Edits to a minibinder against ribosomal RNA small subunit methyltransferase A

The target was ribosomal RNA small subunit methyltransferase A from the Parcubacteria group.

Target sequence: MKTHSDKTNDSEKFAHKKSLGQNFLTSNVVPNWMCEAAEVQNGEIILEIGPGTGMLTETLLKKGAKVIAVEADDRAISKLEETFAKEIGNQQLTIHHGDIRELTPEKLHLEDKKFKVVANIPYYLSGFLLRTLLENPIQPSNLTFLIQKELAERIARDKKESLLSLSVKVFGDPVYKKTVSRGHFHPQPKVDSAILSIYNINSKNFNNLSQNLFFSTLHLG

Starting binder: MSEERKKDIEEGKELAIQILKVLLAIRKSGKPISKENQEKILSLQKKFNEKVVPKEKKEEIKEEVKKKLEANNRHMAIVVLLRILDQL

The predicted pose of the binder on its target:
Amino acid sequence: MKTHSDKTNDSEKFAHKKSLGQNFLTSNVVPNWMCEAAEVQNGEIILEIGPGTGMLTETLLKKGAKVIAVEADDRAISKLEETFAKEIGNQQLTIHHGDIRELTPEKLHLEDKKFKVVANIPYYLSGFLLRTLLENPIQPSNLTFLIQKELAERIARDKKESLLSLSVKVFGDPVYKKTVSRGHFHPQPKVDSAILSIYNINSKNFNNLSQNLFFSTLHLG
Amino acid sequence: MSEERKKDIEEGKELAIQILKVLLAIRKSGKPISKENQEKILSLQKKFNEKVVPKEKKEEIKEEVKKKLEANNRHMAIVVLLRILDQL
């Protein structure tokens, strides 16, 4: 069984396989910033989407989180199972093989507001996953993504509200936490990233919206 | 795409923004949605549907909304609006 000290060599070998479309973190600096932004506490349940080489996964586990990971890539799953065999054996880490769009929080047995999401995901999925997680009846208490800087700026900082920024803000409070330069990744991406957190996630003010009246406006169309 | 259709889509996007701004204000108020705000949202949604939803997609969108309402009663207005926007 590999120790955590052997992880760097496996990360470099895995990162050379660009067929996964991923840029991998080179150290635990950015994962530590993400855990701070998410306010990760010992014993908390964290849903991690697309752990890849497990750099963020390791940091979450070291902070004492119980991690539920969703990963679609067979090769990544094999490496994670090898690296974290101890944490899987003691049930601190659970890995689900599949697509987060099909492995909903309900199917993962997550309880509303009793988990956080912390994820370093491919940039092409970021907007879709943000909305999917926020739209679900079972919502995280907060959410932290490592995403493209421009996307984080559009959601959290742009003066003019957009469809994208408003579609997030109706569910929670987005905060641009930190810029993450390109140099933290291998292979190096073309643009900087940012840590975006969404706090105070809830939809309770909308519980009284009439379903029948709303549904009838769609019939009129 | 015709210039008239492009104009209709842009007007629809502006109506969606108006709806989302009302929803955001309700969220920030900390209060349940009032009848006045419900009626405002539904009026804006009707205008949105008339501008944006093609006749041939009406039944498809109706069925998608029905499935969402059955699965997600808590988020009905927001989820329906966001799903329609995804299709544009």

All structures and binding effects here are model predictions, not experimental findings.

1. The first mutant changed Lys31 to Glu in the starting binder, our initial template. This loop residue hydrogen-bonded through its backbone to target Asn205. When introduced, the edit had essentially no effect on predicted binding. Glu31 only grazed Asn205, suggesting that neither the bond nor the positive charge mattered much. The template stayed.

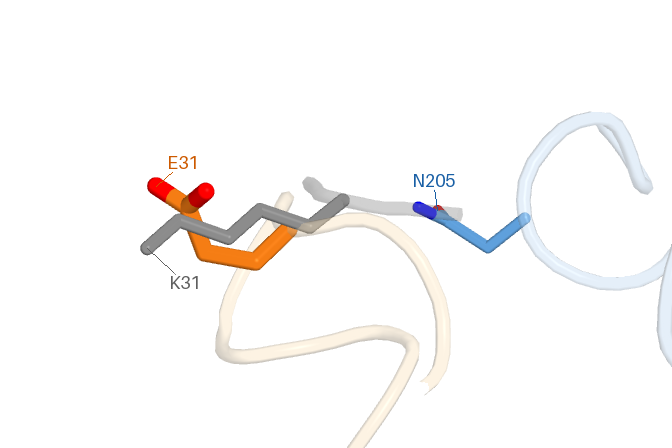
Lys31 to Glu beside target Asn205, with the old side chain gray, the new one orange and target residues blue. Each close-up shows one of several predicted models, with close polar atoms joined by dashes; only those that persist from model to model count as bonds in the text.

2. Next came Gln45 to Tyr in helix 2, with His75 to Asn and Met76 to Lys in helix 4. Gln45 had brushed target Thr217, and Met76 lay against target Ser210 and Phe214. His75 hydrogen-bonded to the target's Glu135 backbone and Ser203, and packed against Pro137 and Phe171. The modelled interaction was about the same, so the template stood. Tyr45 met target Leu213 and Ser216 and bonded to Thr217, while Asn75 and Lys76 kept only glancing contacts. Gains and losses may have cancelled.

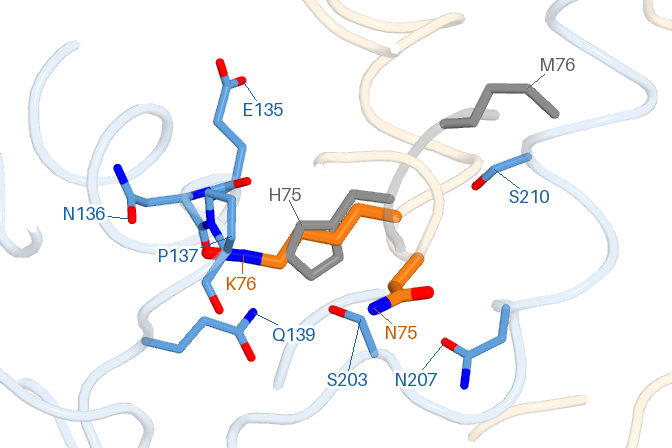
His75 to Asn and Met76 to Lys, with target Glu135, Pro137, Ser203 and Ser210.

3. Lys46 to Arg altered a helix 2 residue with no lasting target contact. Predicted binding showed no real change from the template, which was kept. Arg46 just reached target Ser216, apparently too lightly to matter.

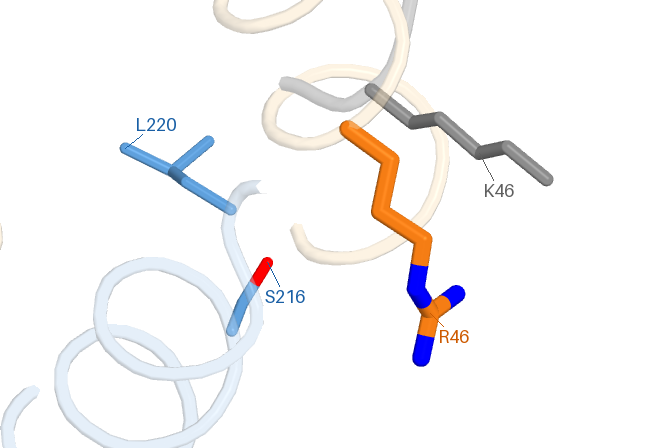
Lys46 to Arg, with target Ser216 and Leu220.

4. Lys68 to Leu replaced a helix 3 residue that also stood clear of the target. This mutant was predicted to associate more readily and became the template. Leu68 made no steady contact either. Binder Asn73 gained a hydrogen bond to the target's Glu135 backbone, while binder Arg27 lost those to Phe171 and Asn202. The contacts don't explain the gain, though leucine may have steadied the binder's own fold.

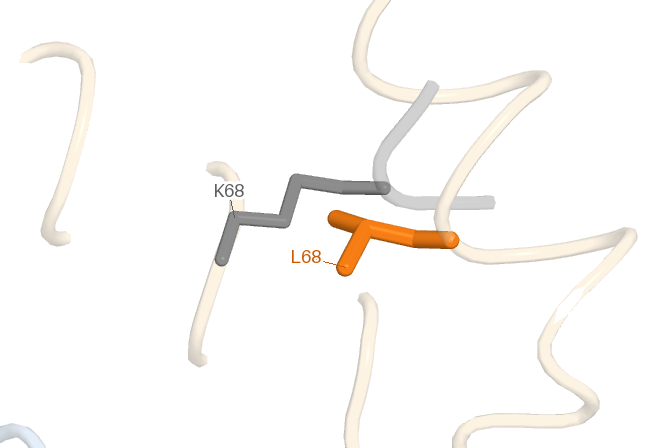
Lys68 to Leu, with no target residue close enough to draw.

5. His75 to Asn was then tried alone. The histidine packed against target Glu135, Gln139, Phe171 and Ser203, hydrogen-bonding to Ser203 and the Glu135 backbone. The predicted complex was about as tight as before, and the template remained. Asn75 kept both bonds and the Phe171 contact, so a smaller polar group seemed sufficient.

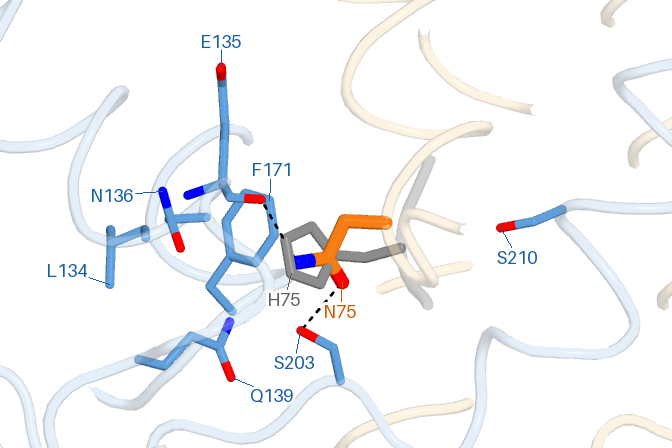
His75 to Asn, with target Glu135, Gln139, Phe171 and Ser203.

6. Leu23 to Phe changed a helix 1 residue resting on target Phe206. Computed binding was stronger than in the template, and the edit was carried forward. Phe23 kept Phe206 and also reached target Val170, while binder Met76 picked up target Phe214. The larger ring probably filled the space between hydrophobic side chains more completely.

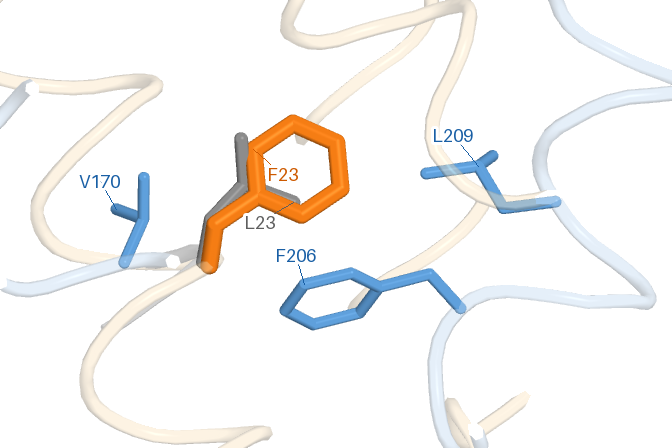
Leu23 to Phe, with target Val170, Phe206 and Leu209.

7. This mutant combined Ala16 to Leu and Leu24 to Gln in helix 1 with Asp86 to Tyr in helix 4. On the target, Ala16 had grazed Leu163, Leu24 lay against Lys169, and Asp86 formed a salt bridge with Arg131. Together the edits severely impaired predicted binding and were dropped. Leu16 and Gln24 packed against the same partners, and Tyr86 traded the salt bridge for a hydrogen bond and packing. Binder Leu82 lost target Arg131 and Ser167. Losing the charge pair may have hurt, but no single edit could be blamed.

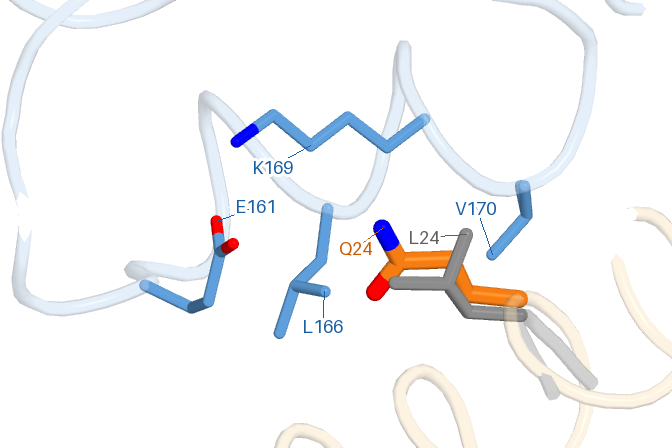
Leu24 to Gln, with target Glu161, Leu166, Lys169 and Val170.

8. Leu20 to His and Lys21 to Phe, both in helix 1, came with Met76 to Ile. Leu20 had packed against target Leu166 and Val170, Lys21 against Leu166, and Met76 against Phe214. The modelled interaction was strongly disfavoured, leaving the template in place. His20 lost Val170, Phe21 added target Glu161, and Ile76 moved to target Ser210. A polar ring on a hydrophobic patch was a plausible cause, though not isolated here.

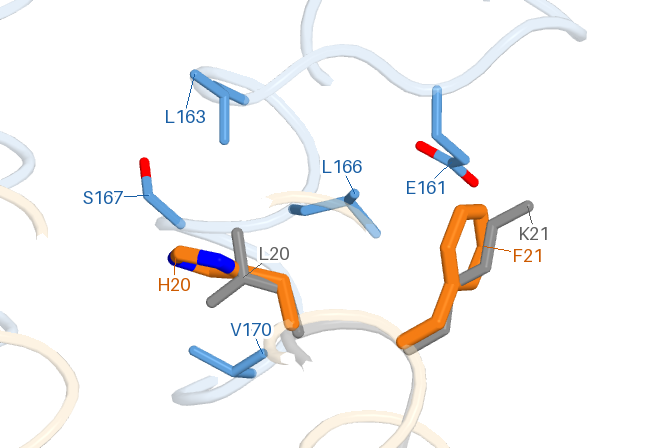
Leu20 to His and Lys21 to Phe, with target Glu161, Leu163, Leu166 and Val170.

9. Leu20 to Phe changed that same partner of target Leu166 and Val170 on its own. Predicted binding regressed, and leucine stayed. Phe20 kept both contacts and added target Leu163, but binder Ile33 lost target Phe206 and binder Leu82 lost target Ser167. The ring may have fitted poorly enough to disturb packing elsewhere.

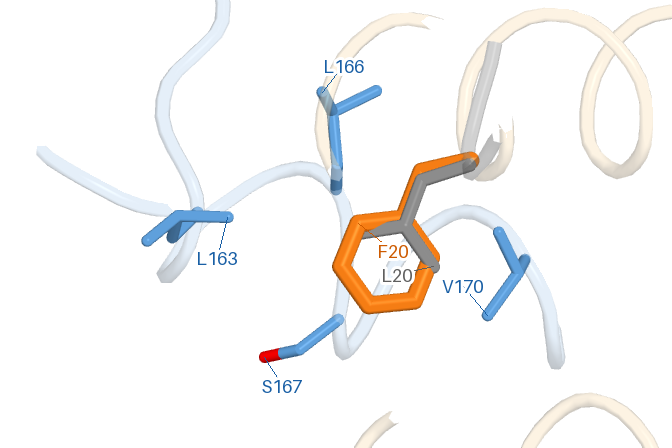
Leu20 to Phe, with target Leu163, Leu166, Ser167 and Val170.

10. Lys31 to Gln revisited the loop, where the lysine now only skimmed target Asn205. The mutant was expected to associate about as readily as the template and was not adopted. Gln31 was equally marginal. With positive, negative and neutral residues all comparable, charge seemed unimportant here.

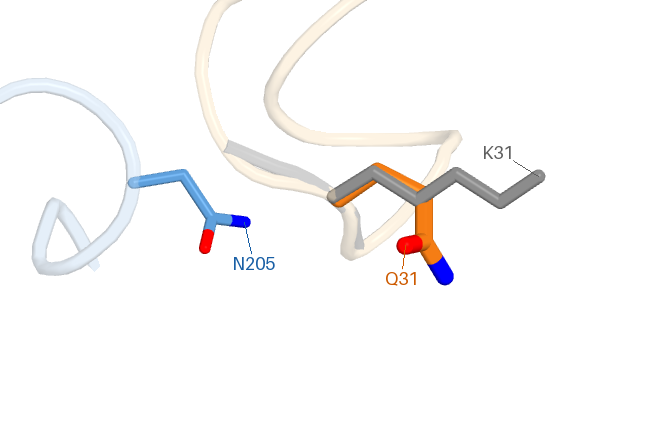
Lys31 to Gln beside target Asn205.

11. Ala16 to Asp replaced the small helix 1 residue at the edge of target Leu163. The predicted complex was far looser, so the template stood. Asp16 hardly touched Leu163, but the binder shifted, its Lys13 losing Leu163 and its Ile26 losing target Phe206. A carboxylate beside a hydrophobic surface was probably costly. Since the Leu16 mutant also fared badly, albeit with other edits, size may have mattered too.

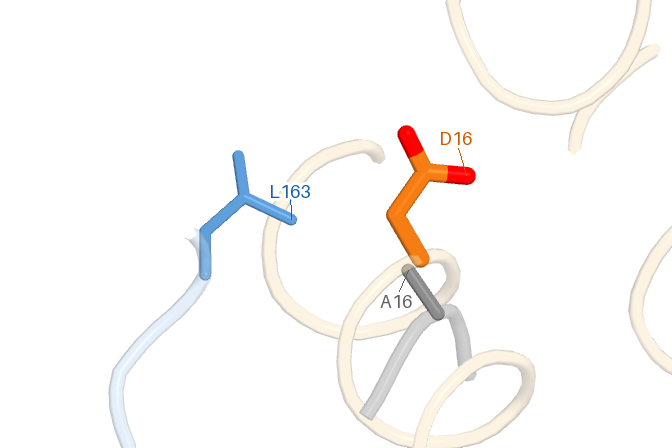
Ala16 to Asp beside target Leu163.

12. Asp86 to Trp changed the salt-bridge partner of target Arg131. Computed binding was weaker, and aspartate was retained. Trp86 packed against target Arg131 and Ser167 and hydrogen-bonded to Glu135, while binder Leu82 lost Arg131. As in the Tyr86 mutant, an aromatic ring seemed a poor substitute for the charge pair and may have crowded Leu82.

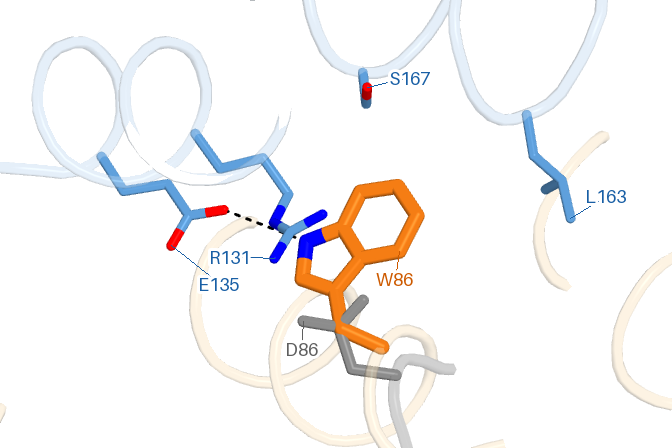
Asp86 to Trp, with target Arg131, Glu135, Leu163 and Ser167.

13. Phe23 to Arg was combined with Ile41 to Val in helix 2 and Leu82 to Ile in helix 4. Phe23 had touched target Val170 and Phe206, Leu82 lay on target Arg131 and Ser167, and Ile41 had no steady partner. The edits greatly impaired predicted binding and were discarded. Arg23 lost Val170, Val41 stayed clear, and Ile82 kept Ser167 but exchanged Arg131 for target Glu135 and Phe171. Charge at a hydrophobic site was one suspect, though the effects could not be separated.

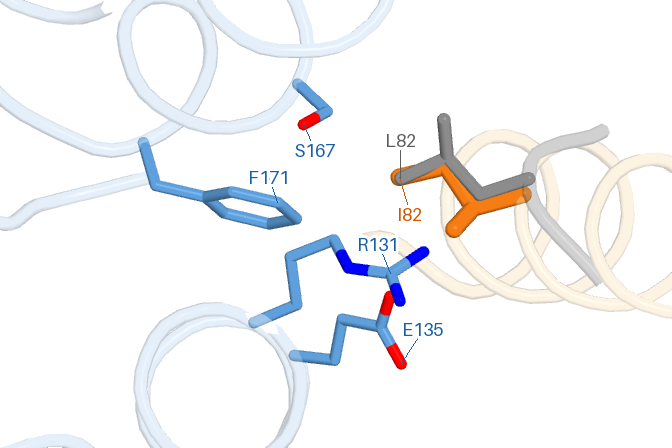
Leu82 to Ile, with target Arg131, Glu135, Ser167 and Phe171.

14. Leu20 to Ile put an isomer at the position facing target Leu166 and Val170. The modelled interaction was disfavoured, and the template remained. Ile20 kept both partners, so the contacts don't explain the loss. Alongside the histidine and phenylalanine mutants, this suggested that leucine's particular shape mattered as well as its hydrophobicity.

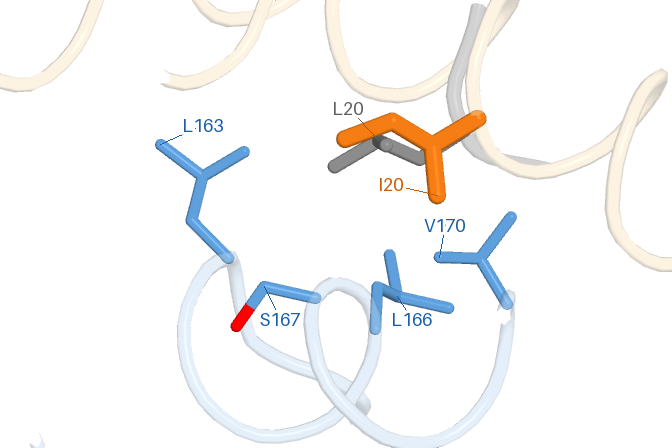
Leu20 to Ile, with target Leu163, Leu166, Ser167 and Val170.

15. Gln38 to Met changed a helix 2 residue lying against target Leu209. Predicted binding was essentially level with the template, which was kept. Met38 moved to target Asn212 while binder Ala77 picked up Leu209, apparently an even trade.

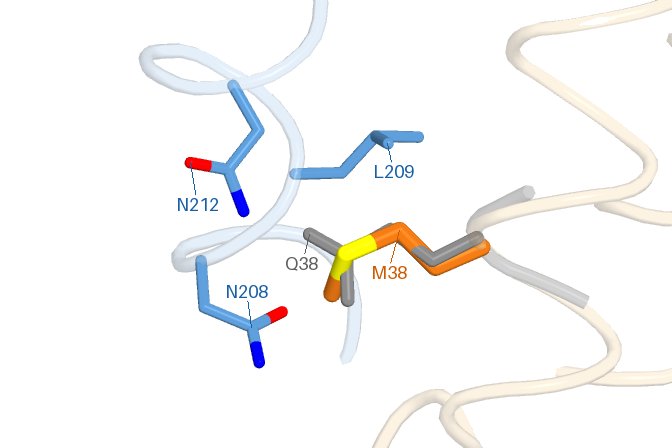
Gln38 to Met, with target Asn208, Leu209 and Asn212.

16. Leu15 to Asp in helix 1 came with Lys58 to Gly and Lys62 to Leu in helix 3. Leu15 had no steady contact, Lys58 rested on target Leu220, and Lys62 brushed target Leu218. The mutant was predicted to associate more readily and became the template. None of the new residues held a target contact, but the binder settled differently. Its Phe23 lost target Val170 and Phe206, while its Arg27, Arg74 and His75 gained hydrogen bonds to the backbone of target Asn200, Asn202 and Ser203, respectively. The benefit probably came from this repositioning, with no single edit identifiable as the cause.

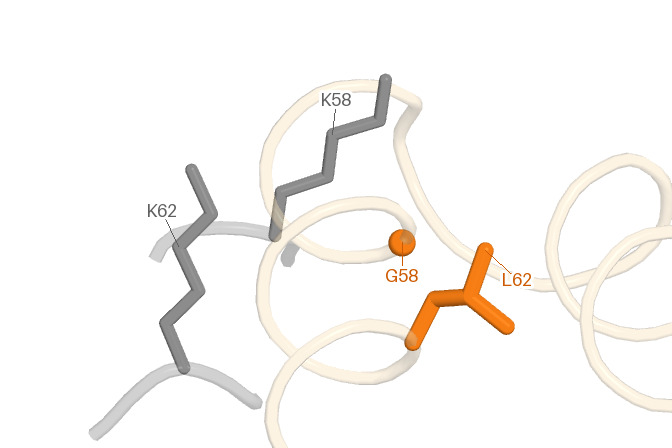
Lys58 to Gly and Lys62 to Leu, with the old binder laid onto the new pose and no target residue close enough to draw.

17. Ala71 to Val in helix 3 joined His75 to Arg and Val80 to Asp in helix 4. The Ala71 backbone had hydrogen-bonded to target Gln211, and Val80 grazed target Leu218. His75 bonded to target Glu135 and Ser203 and packed against Phe171 and Lys204. The predicted complex was about as tight, so the template stayed. Val71 lost its bond and Asp80 stood clear. Arg75 kept the Glu135 backbone bond and packed against target Pro137 and Ser203, again suggesting latitude for polar residues there.

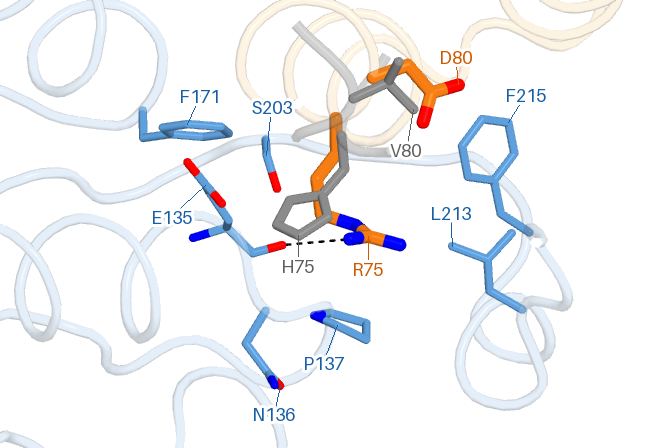
His75 to Arg and Val80 to Asp, with target Glu135, Pro137, Phe171, Ser203 and Phe215.

18. Met76 to Gln changed a residue now resting on target Phe215. Computed binding was about as strong, and the template was retained. Gln76 only skimmed target Pro137 and Phe206. Binder His75 lost its backbone bond to target Ser203, but binder Arg83 gained a salt bridge with target Glu135, perhaps compensating.

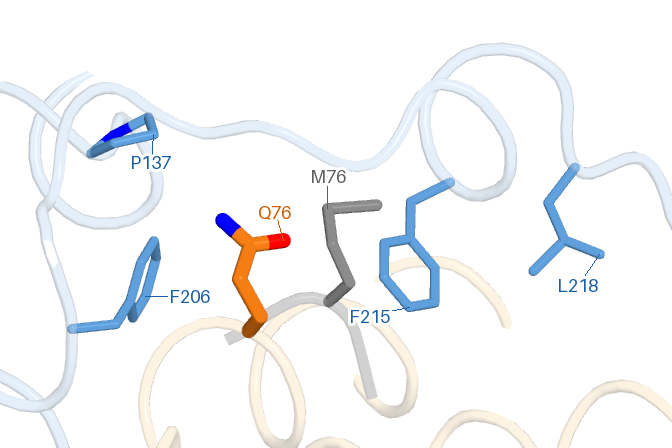
Met76 to Gln, with target Pro137, Phe206, Phe215 and Leu218.

The best design was mutant 16, carrying Leu15 to Asp, Leu23 to Phe, Lys58 to Gly, Lys62 to Leu and Lys68 to Leu. It was predicted to bind far better than the starting binder, with a confidently modelled interface.

Final binder: MSEERKKDIEEGKEDAIQILKVFLAIRKSGKPISKENQEKILSLQKKFNEKVVPKEKGEEILEEVKKLLEANNRHMAIVVLLRILDQL

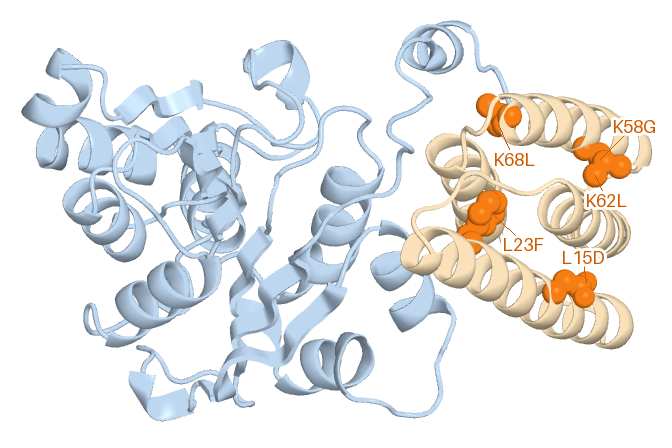
The final complex, with the target pale blue, the binder pale orange and side chains that differ from the start as orange spheres.

The predictions favoured a binder that used helices 1 and 4 to cover the target's hydrophobic Leu163, Leu166, Val170 and Phe171. Binder Ile17, Leu20, Ile78, Leu82 and Leu85 supplied aliphatic side chains for this, with leucine preferred at 20 and a small, uncharged alanine at 16. Phenylalanine helped at 23, although its contacts did not survive the final shift.

Polar contacts surrounded that patch. Binder Asp86 paired with target Arg131, and binder Arg27 and Lys28 with target Asp173. Binder Arg27, Arg74 and His75 also hydrogen-bonded to the target backbone. Of these, only 86 and 75 were edited: the former favoured aspartate over aromatics, while the latter tolerated other polar residues. Binder positions 31, 38, 46 and 76 also had some latitude.

The predictions argued against charge at 16, reshaping Leu20, and trading the Arg131 salt bridge for bulk. Extra contacts were no guarantee of improvement, and edits away from the interface deserved attention, since none of the retained residues held a steady target contact in the final model.